# Nanobody against an ASCH domain-containing protein: CDR2 and its neighbours

The target is an ASCH domain-containing protein from a marine sediment metagenome.

Target sequence: MALENWVKLPVGKVVCMRFKEYRVTPREITDPFWKTPRTVESLLFLVSHVDGKPVDKTFSVVSEKLALEFKPYLEDGSYRGYEWCLVKDAPGFVAPRIAKRTRI

Starting nanobody, with residues counted sequentially along the chain: QVQLVESGGSLVQPGGSLRLSCAASGRTSSVRLMGWFRQAPGKEREFVAAINLRFGLTNYADSAKGRFTLSRDNTKNTVYLQMNSLKPDDTAVYYCAASTSSPFRRGESDYAYWGQGTQVTVSS

Computed backbone of the complex, before any changes:
Amino acid sequence: MALENWVKLPVGKVVCMRFKEYRVTPREITDPFWKTPRTVESLLFLVSHVDGKPVDKTFSVVSEKLALEFKPYLEDGSYRGYEWCLVKDAPGFVAPRIAKRTRI
Amino acid sequence: QVQLVESGGSLVQPGGSLRLSCAASGRTSSVRLMGWFRQAPGKEREFVAAINLRFGLTNYADSAKGRFTLSRDNTKNTVYLQMNSLKPDDTAVYYCAASTSSPFRRGESDYAYWGQGTQVTVSS
Repeated sequence: MALENWVKLPVGKVVCMRFKEYRVTPREITDPFWKTPRTVESLLFLVSHVDGKPVDKTFSVVSEKLALEFKPYLEDGSYRGYEWCLVKDAPGFVAPRIAKRTRI
Repeated sequence: QVQLVESGGSLVQPGGSLRLSCAASGRTSSVRLMGWFRQAPGKEREFVAAINLRFGLTNYADSAKGRFTLSRDNTKNTVYLQMNSLKPDDTAVYYCAASTSSPFRRGESDYAYWGQGTQVTVSS
């Protein structure tokens, strides 16, 4: 089975991304309690840069709380004008948080 | 399997505001989008706005942008269309619609469930 081409967030490491598009799309995850597959909606970003390096990857948000932090910037396209630095504080099914948003 | 009931349609003067509600009941767990279409006399039904129920993200037709705000209350399975700065051209029957699709959709055929409609009339 091939790996997904997505941005990985190592625990404790700040990863900075620039985004070029977003959409809402279904995503399969492993249920954290039952350990079985289930489908959830995700906010999917197409990533143009990771830590300043051009890439062609994706970044997927399943957490409603994290998605709401992006929401004010989505409809008018302003999210494209920022570098978004995220960090995952713990392993497993733990949503990352936005550590820094910097205008570009 | 999903029932949609609109309310809040009324007669208002130009420049006025109106809030439409759409309550969903039945097997609502599969519903991903709720939205509004409208149909003026003699015209085809046209898309107005849609909201993704998981994240609250919205998608507006150009005619609605800047004047209408779509919001949701998932605890009540209800969406609201706040319409401001109403114009005579906004006169129509407004229909609530629901879809099991996650990506935003604007076509009538993309929505499986429909309400009965509520009349909005903007007249001086």

Structures and binding outcomes alike are computed here, not measured, so nothing below is an experimental finding.

## CDR2 along the E41 strand and the E75 loop

Trial 1 is T58N, in CDR2. Provided T58N is present, the binder's hold on the target is predicted to tighten. T58 already hydrogen-bonds to the target's loop residue E75, through its backbone and again through its side chain. N58 keeps both bonds and adds side-chain contact with E75. The polar amide probably suits this charged neighbour. T58N is carried forward, and the best design so far now has N58.

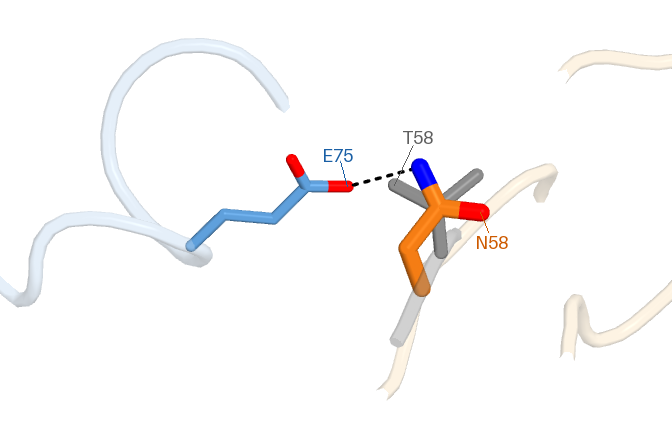
Close-up of T58N, with the old side chain gray, the new one orange and the target's E75 blue. Throughout, dashed lines are the polar contacts of just the one model drawn; the description keeps to bonds found in a majority of the models.

Trial 2 is F55I, also in CDR2. Per the model, F55I probably impairs recognition of the target, and by a large margin. F55 lies against the target's V24, E41, S42 and L43 on the strands and E64 and A67 on the helix. With I55 the model finds no reliable placement, so there are no new contacts to compare. Perhaps the smaller, non-aromatic side chain covers too little of that surface in this setting. The best design so far keeps F55.

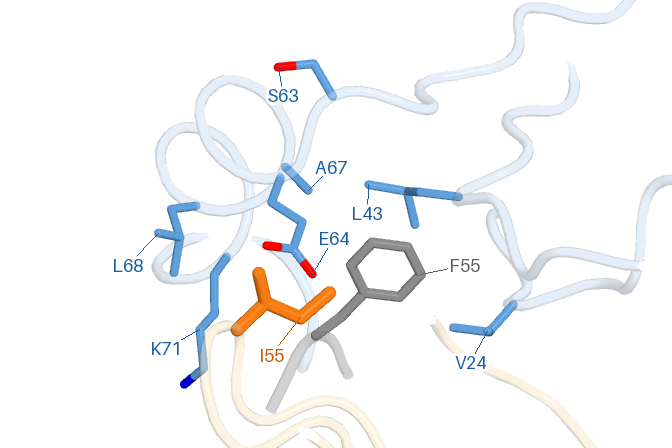
Close-up of F55I with the target's V24, L43, S63, E64, A67, L68 and K71.

Trial 3 is N52I, at another CDR2 position. Basically, N52I is predicted to push binding sharply downward. N52 touches the target's V24 and hydrogen-bonds to E41. Isoleucine's side chain cannot form that bond, which may be costly in this setting, but the variant has no dependable pose to show what replaces it. N52 stays in the best design so far.

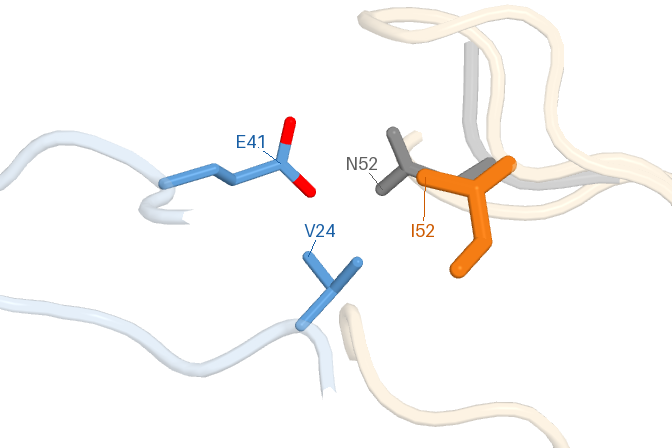
Close-up of N52I with the target's V24 and E41.

## CDR3 beside the tip of CDR2

Trial 4 is S102Y, in CDR3. Provided S102Y is present, the binder's hold on the target is predicted to loosen greatly. S102 is small, rests against the target's T25 and E41, and hydrogen-bonds to E41. Tyrosine is much bulkier and may not fit beside the present neighbours. That is only a guess, since the variant's placement is too uncertain to read. The best design so far retains S102.

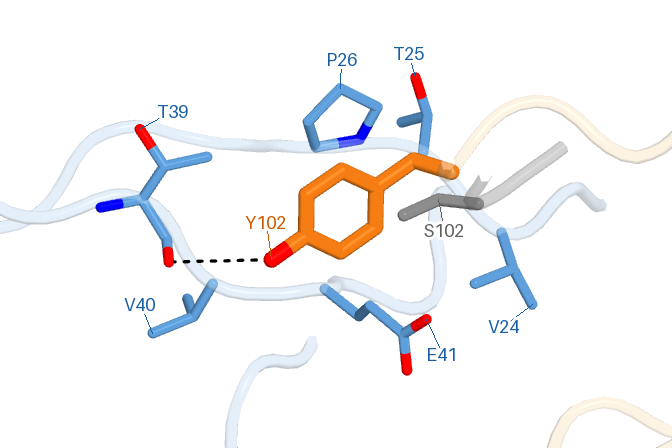
Close-up of S102Y with the target's V24, T25, P26, T39, V40 and E41.

Trial 5 combines three CDR2 mutations, G56S, L57F and N58H. Per the model, the trio probably impairs recognition of the target, and severely. Beforehand, G56 gives a backbone hydrogen bond to the target's K71, L57 sits against K71 and L74 on the same helix, and N58 holds E75. None of these contacts can be traced afterwards, because the pose is not trustworthy. The extra bulk may disturb the loop, but the trial cannot say which mutation matters. None is kept.

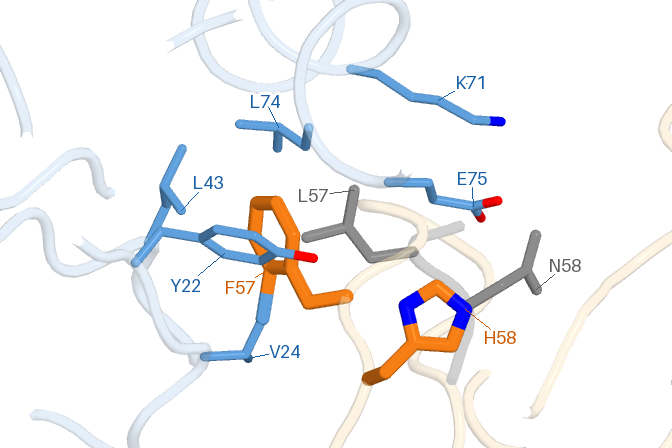
Close-up of L57F and N58H with the target's Y22, V24, L43, K71, L74 and E75.

Trial 6 is F55L, made on its own. Basically, F55L is predicted to push binding far downward. It removes the same broad aromatic contact with the target's V24, E41, S42, L43, E64 and A67 that F55I removed, and again no clear pose emerges. Leucine is smaller than phenylalanine, so a poorly filled surface is again a plausible reason in this setting. F55 remains in the best design so far.

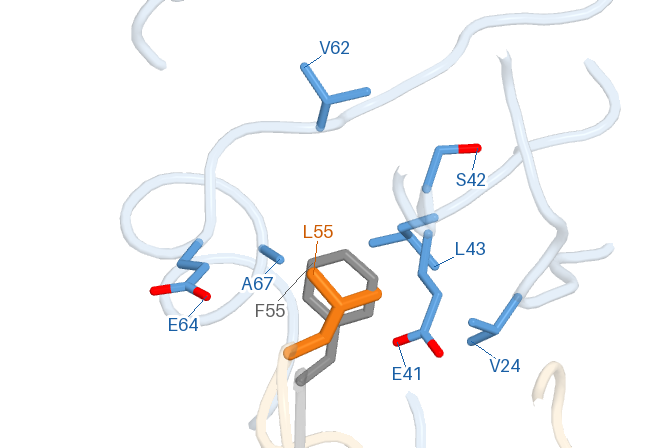
Close-up of F55L with the target's V24, E41, S42, L43, V62, E64 and A67.

Trial 7 brings together F55L in CDR2 and S102Y and P103A in CDR3. Provided all three are present, the binder's hold on the target is predicted to tighten greatly. L55 touches only E41 and S42, fewer target residues than F55 did, while Y102 now reaches P26, T39, V40 and E41. A103, like P103 before it, makes only marginal contact with V24. Elsewhere, R54 exchanges its salt bridge with the target's E64 for one with E41, and L57 gains contact with L43.

F55L and S102Y each fared far worse alone on this same background, so their effects are not additive. A smaller residue at 55 may make room for a larger one at 102, though the share owed to P103A is unknown. All three mutations join the best design so far.

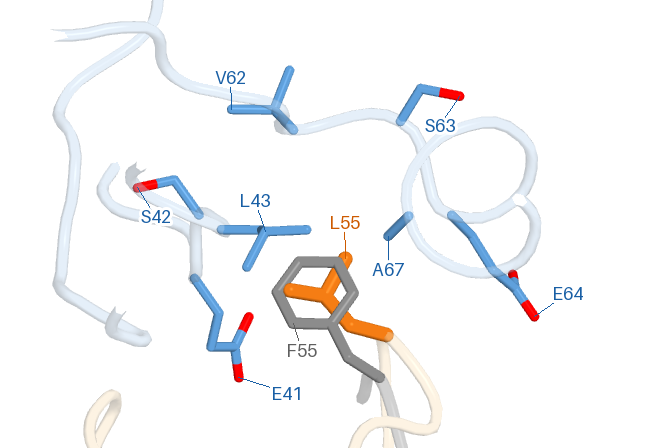
Close-up of F55L with the target's E41, S42, L43, V62, S63, E64 and A67.

## Position 52 against V24 and E41

Trial 8 is N52I, now made beside L55, Y102 and A103. Per the model, N52I probably enhances recognition of the target. N52 touches E41 and hydrogen-bonds to it; I52 gives up the bond but lies against both V24 and E41. L55 also gains contact with the target's A67, while R32 in CDR1 loses its salt bridge with E41. Greater nonpolar contact with V24 may outweigh the lost polar interactions here. The same mutation did badly in trial 3, so its value seems to depend on its neighbours. I52 is carried forward.

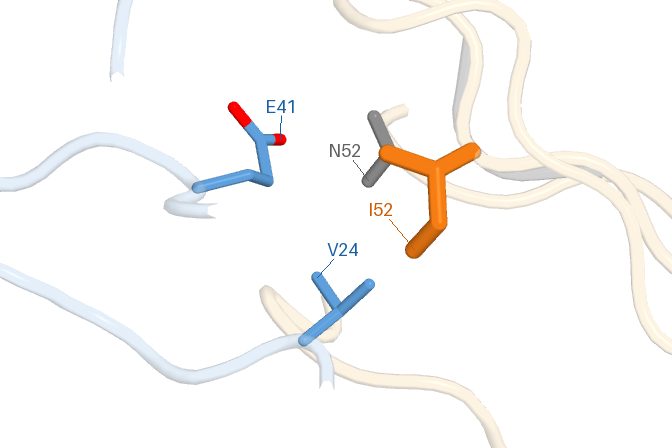
Close-up of N52I with the target's V24 and E41.

Trial 9 combines L55F, N58T and A103P, restoring the starting residues at three positions. Basically, the set is predicted to push binding sharply downward. L55 had been touching the target's E41, S42 and A67, N58 had been hydrogen-bonding to K71, and A103 had been only grazing V24. The new pose is too doubtful to show their replacements. One possibility is that F55 crowds the bulky Y102, but the three mutations are not separated. The best design so far keeps L55, N58 and A103.

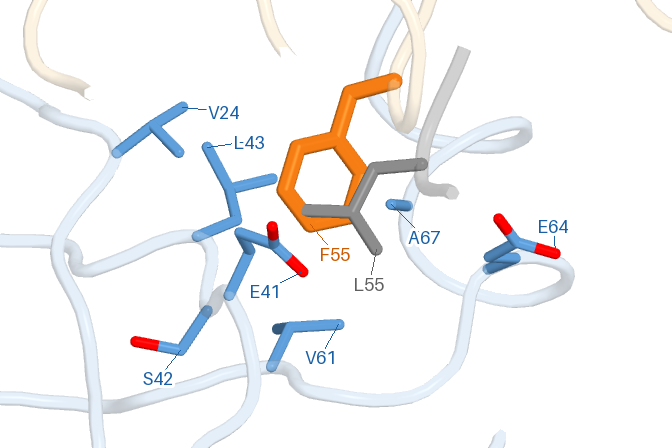
Close-up of L55F with the target's V24, E41, S42, L43, V61, E64 and A67.

Trial 10 is I52A. Provided I52A is present, the binder's hold on the target is predicted to loosen greatly. I52 rests on V24 and E41, whereas A52 makes only slight contact with V24. L55 loses A67 as well, and N58 trades its hydrogen bond to the target's K71 for one to E75. Alanine is probably too small to fill the space that isoleucine occupies. I52 stays.

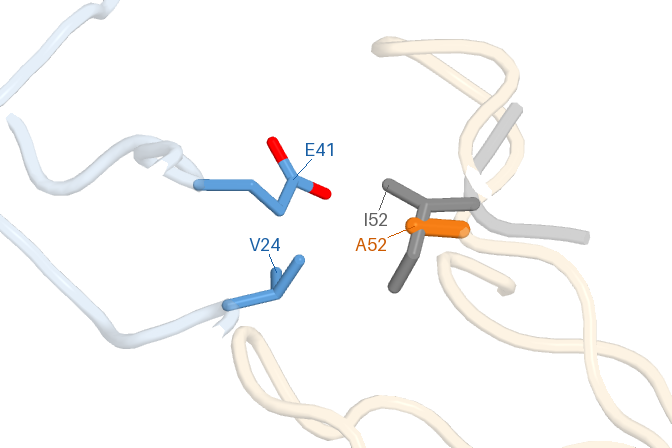
Close-up of I52A with the target's V24 and E41.

Trial 11 is I52W. Per the model, I52W probably impairs recognition of the target, again by a large margin. W52 still touches both V24 and E41, so its own contacts do not explain the result. The binder's pose shifts, however, and L55 loses A67 while F104 in CDR3 loses V24. Tryptophan's size may force that shift at its neighbours' expense. The best design so far is unchanged.

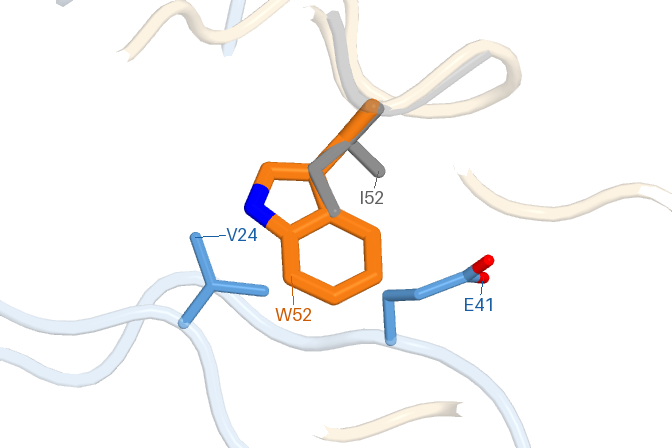
Close-up of I52W with the target's V24 and E41.

## The end of CDR2 near K71 and E75

Trial 12 is L57E. Basically, L57E is predicted to push binding far downward. L57 nestles against the target's L43, K71 and L74. Glutamate could in principle attract the positive K71, but it also puts a charge beside two leucines, which is probably unfavourable. The model offers no firm pose to test this. L57 is retained.

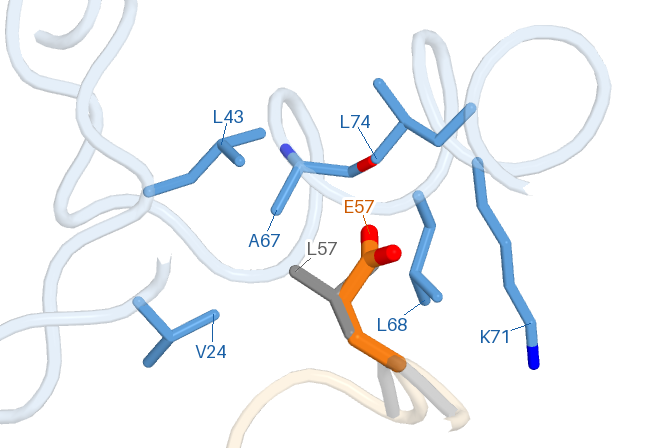
Close-up of L57E, laid onto the earlier design's pose, with the target's V24, L43, A67, L68, K71 and L74.

Trial 13 is N58Y. Provided N58Y is present, the binder's hold on the target is predicted to loosen greatly. N58 is compact and hydrogen-bonds to the target's K71. Tyrosine is also able to hydrogen-bond, so its greater bulk is the likelier problem, although the lack of a settled pose leaves this open. N58 stays in the best design so far.

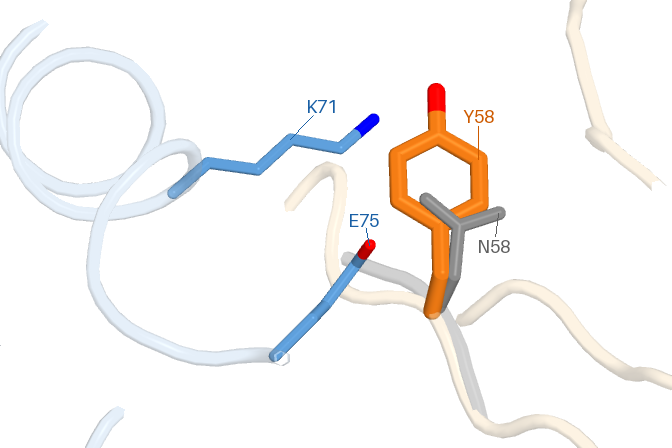
Close-up of N58Y, laid onto the earlier design's pose, with the target's K71 and E75.

## All three CDRs around V24 and E41

Trial 14 joins R32N in CDR1, I52H in CDR2 and F104M in CDR3. Per the model, the combination probably impairs recognition of the target, and severely. R32 lies along E41, I52 covers V24 and E41, and F104 adds an aromatic contact with V24. Replacing R32 removes a positive charge near the acidic E41, which may contribute, but the three effects cannot be separated and the new pose is unclear. None of the mutations is adopted.

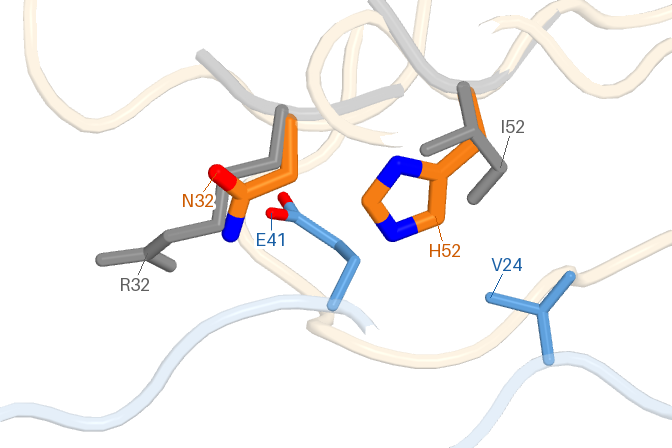
Close-up of I52H and R32N, laid onto the earlier design's pose, with the target's V24 and E41.

Trial 15 joins I52Y, L57N and F104Y. Basically, this set is predicted to push binding sharply downward. All three replacements are more polar than the residues they displace, at places where I52 and F104 meet V24 and L57 meets L43, K71 and L74. That polarity may suit these nonpolar neighbours poorly, though no single mutation can be blamed and no reliable contacts appear. The best design so far stands.

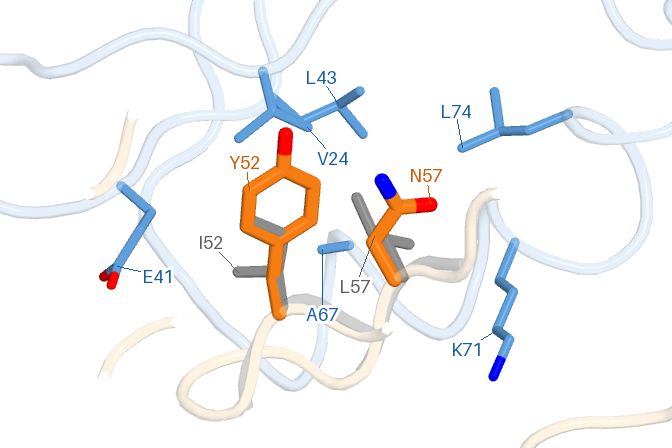
Close-up of L57N and I52Y, laid onto the earlier design's pose, with the target's V24, E41, L43, A67, K71 and L74.

Trial 16 joins L55K, N58R and A103I. Provided these three are present, the binder's hold on the target is predicted to loosen greatly. L55 touches E41, S42 and A67, N58 bonds to K71, and A103 sits at the margin of V24. Arginine at 58 would bring positive charge towards the positive K71, a plausible source of repulsion, but the mutations are not isolated and the pose is uncertain. None is kept.

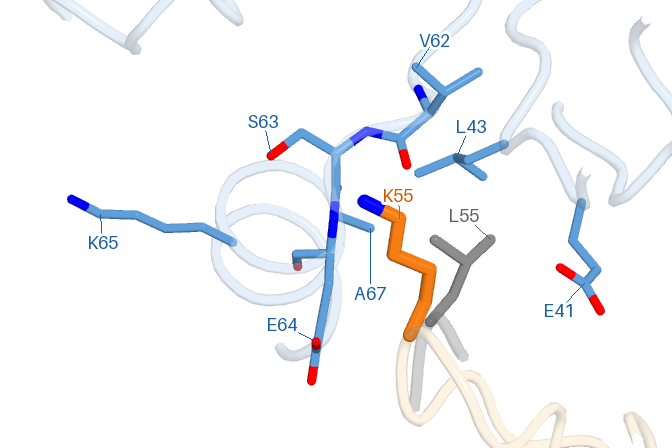
Close-up of L55K, laid onto the earlier design's pose, with the target's E41, L43, V62, S63, E64, K65 and A67.

## The finished interface

The best design overall is the one reached in trial 8. It carries N52I, F55L, T58N, S102Y and P103A, and is predicted to bind far more strongly than the starting nanobody.

Final sequence: QVQLVESGGSLVQPGGSLRLSCAASGRTSSVRLMGWFRQAPGKEREFVAAIILRLGLNNYADSAKGRFTLSRDNTKNTVYLQMNSLKPDDTAVYYCAASTSYAFRRGESDYAYWGQGTQVTVSS

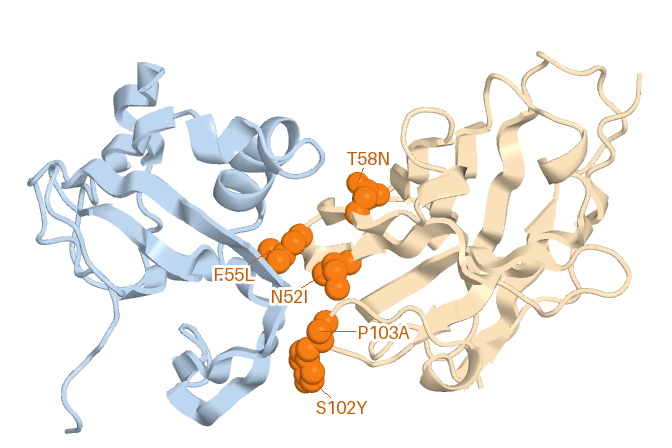
The whole final complex, with the target pale blue, the binder pale orange and the side chains that differ from the start shown as orange spheres.

## What this target wants from a binder

The predictions favor a mostly nonpolar centre with polar and charged contacts around it. At 52, beside V24 and E41, they favor a medium-sized nonpolar side chain once L55, Y102 and A103 are in place: alanine appears too small and tryptophan too disruptive. Positions 55 and 102 are best chosen together. Leucine with tyrosine is favored alongside A103, while either change alone is not.

At 57, leucine suits L43, K71 and L74, and a negative charge is disfavored. At 58, compact asparagine serves the polar surroundings of K71 and E75, and tyrosine is disfavored. G56 contributes a backbone bond to K71, but its replacement was never tested alone.

R32 and R54 place positive charge near the acidic E41, R72 pairs with E64, and F104 covers V24. Keeping these residues is sensible, though less certain, because R32 and F104 changed only in combinations and the other two never changed. Above all, the predictions advise against judging a mutation apart from its neighbours: N52I is unfavorable in one setting and favorable in another.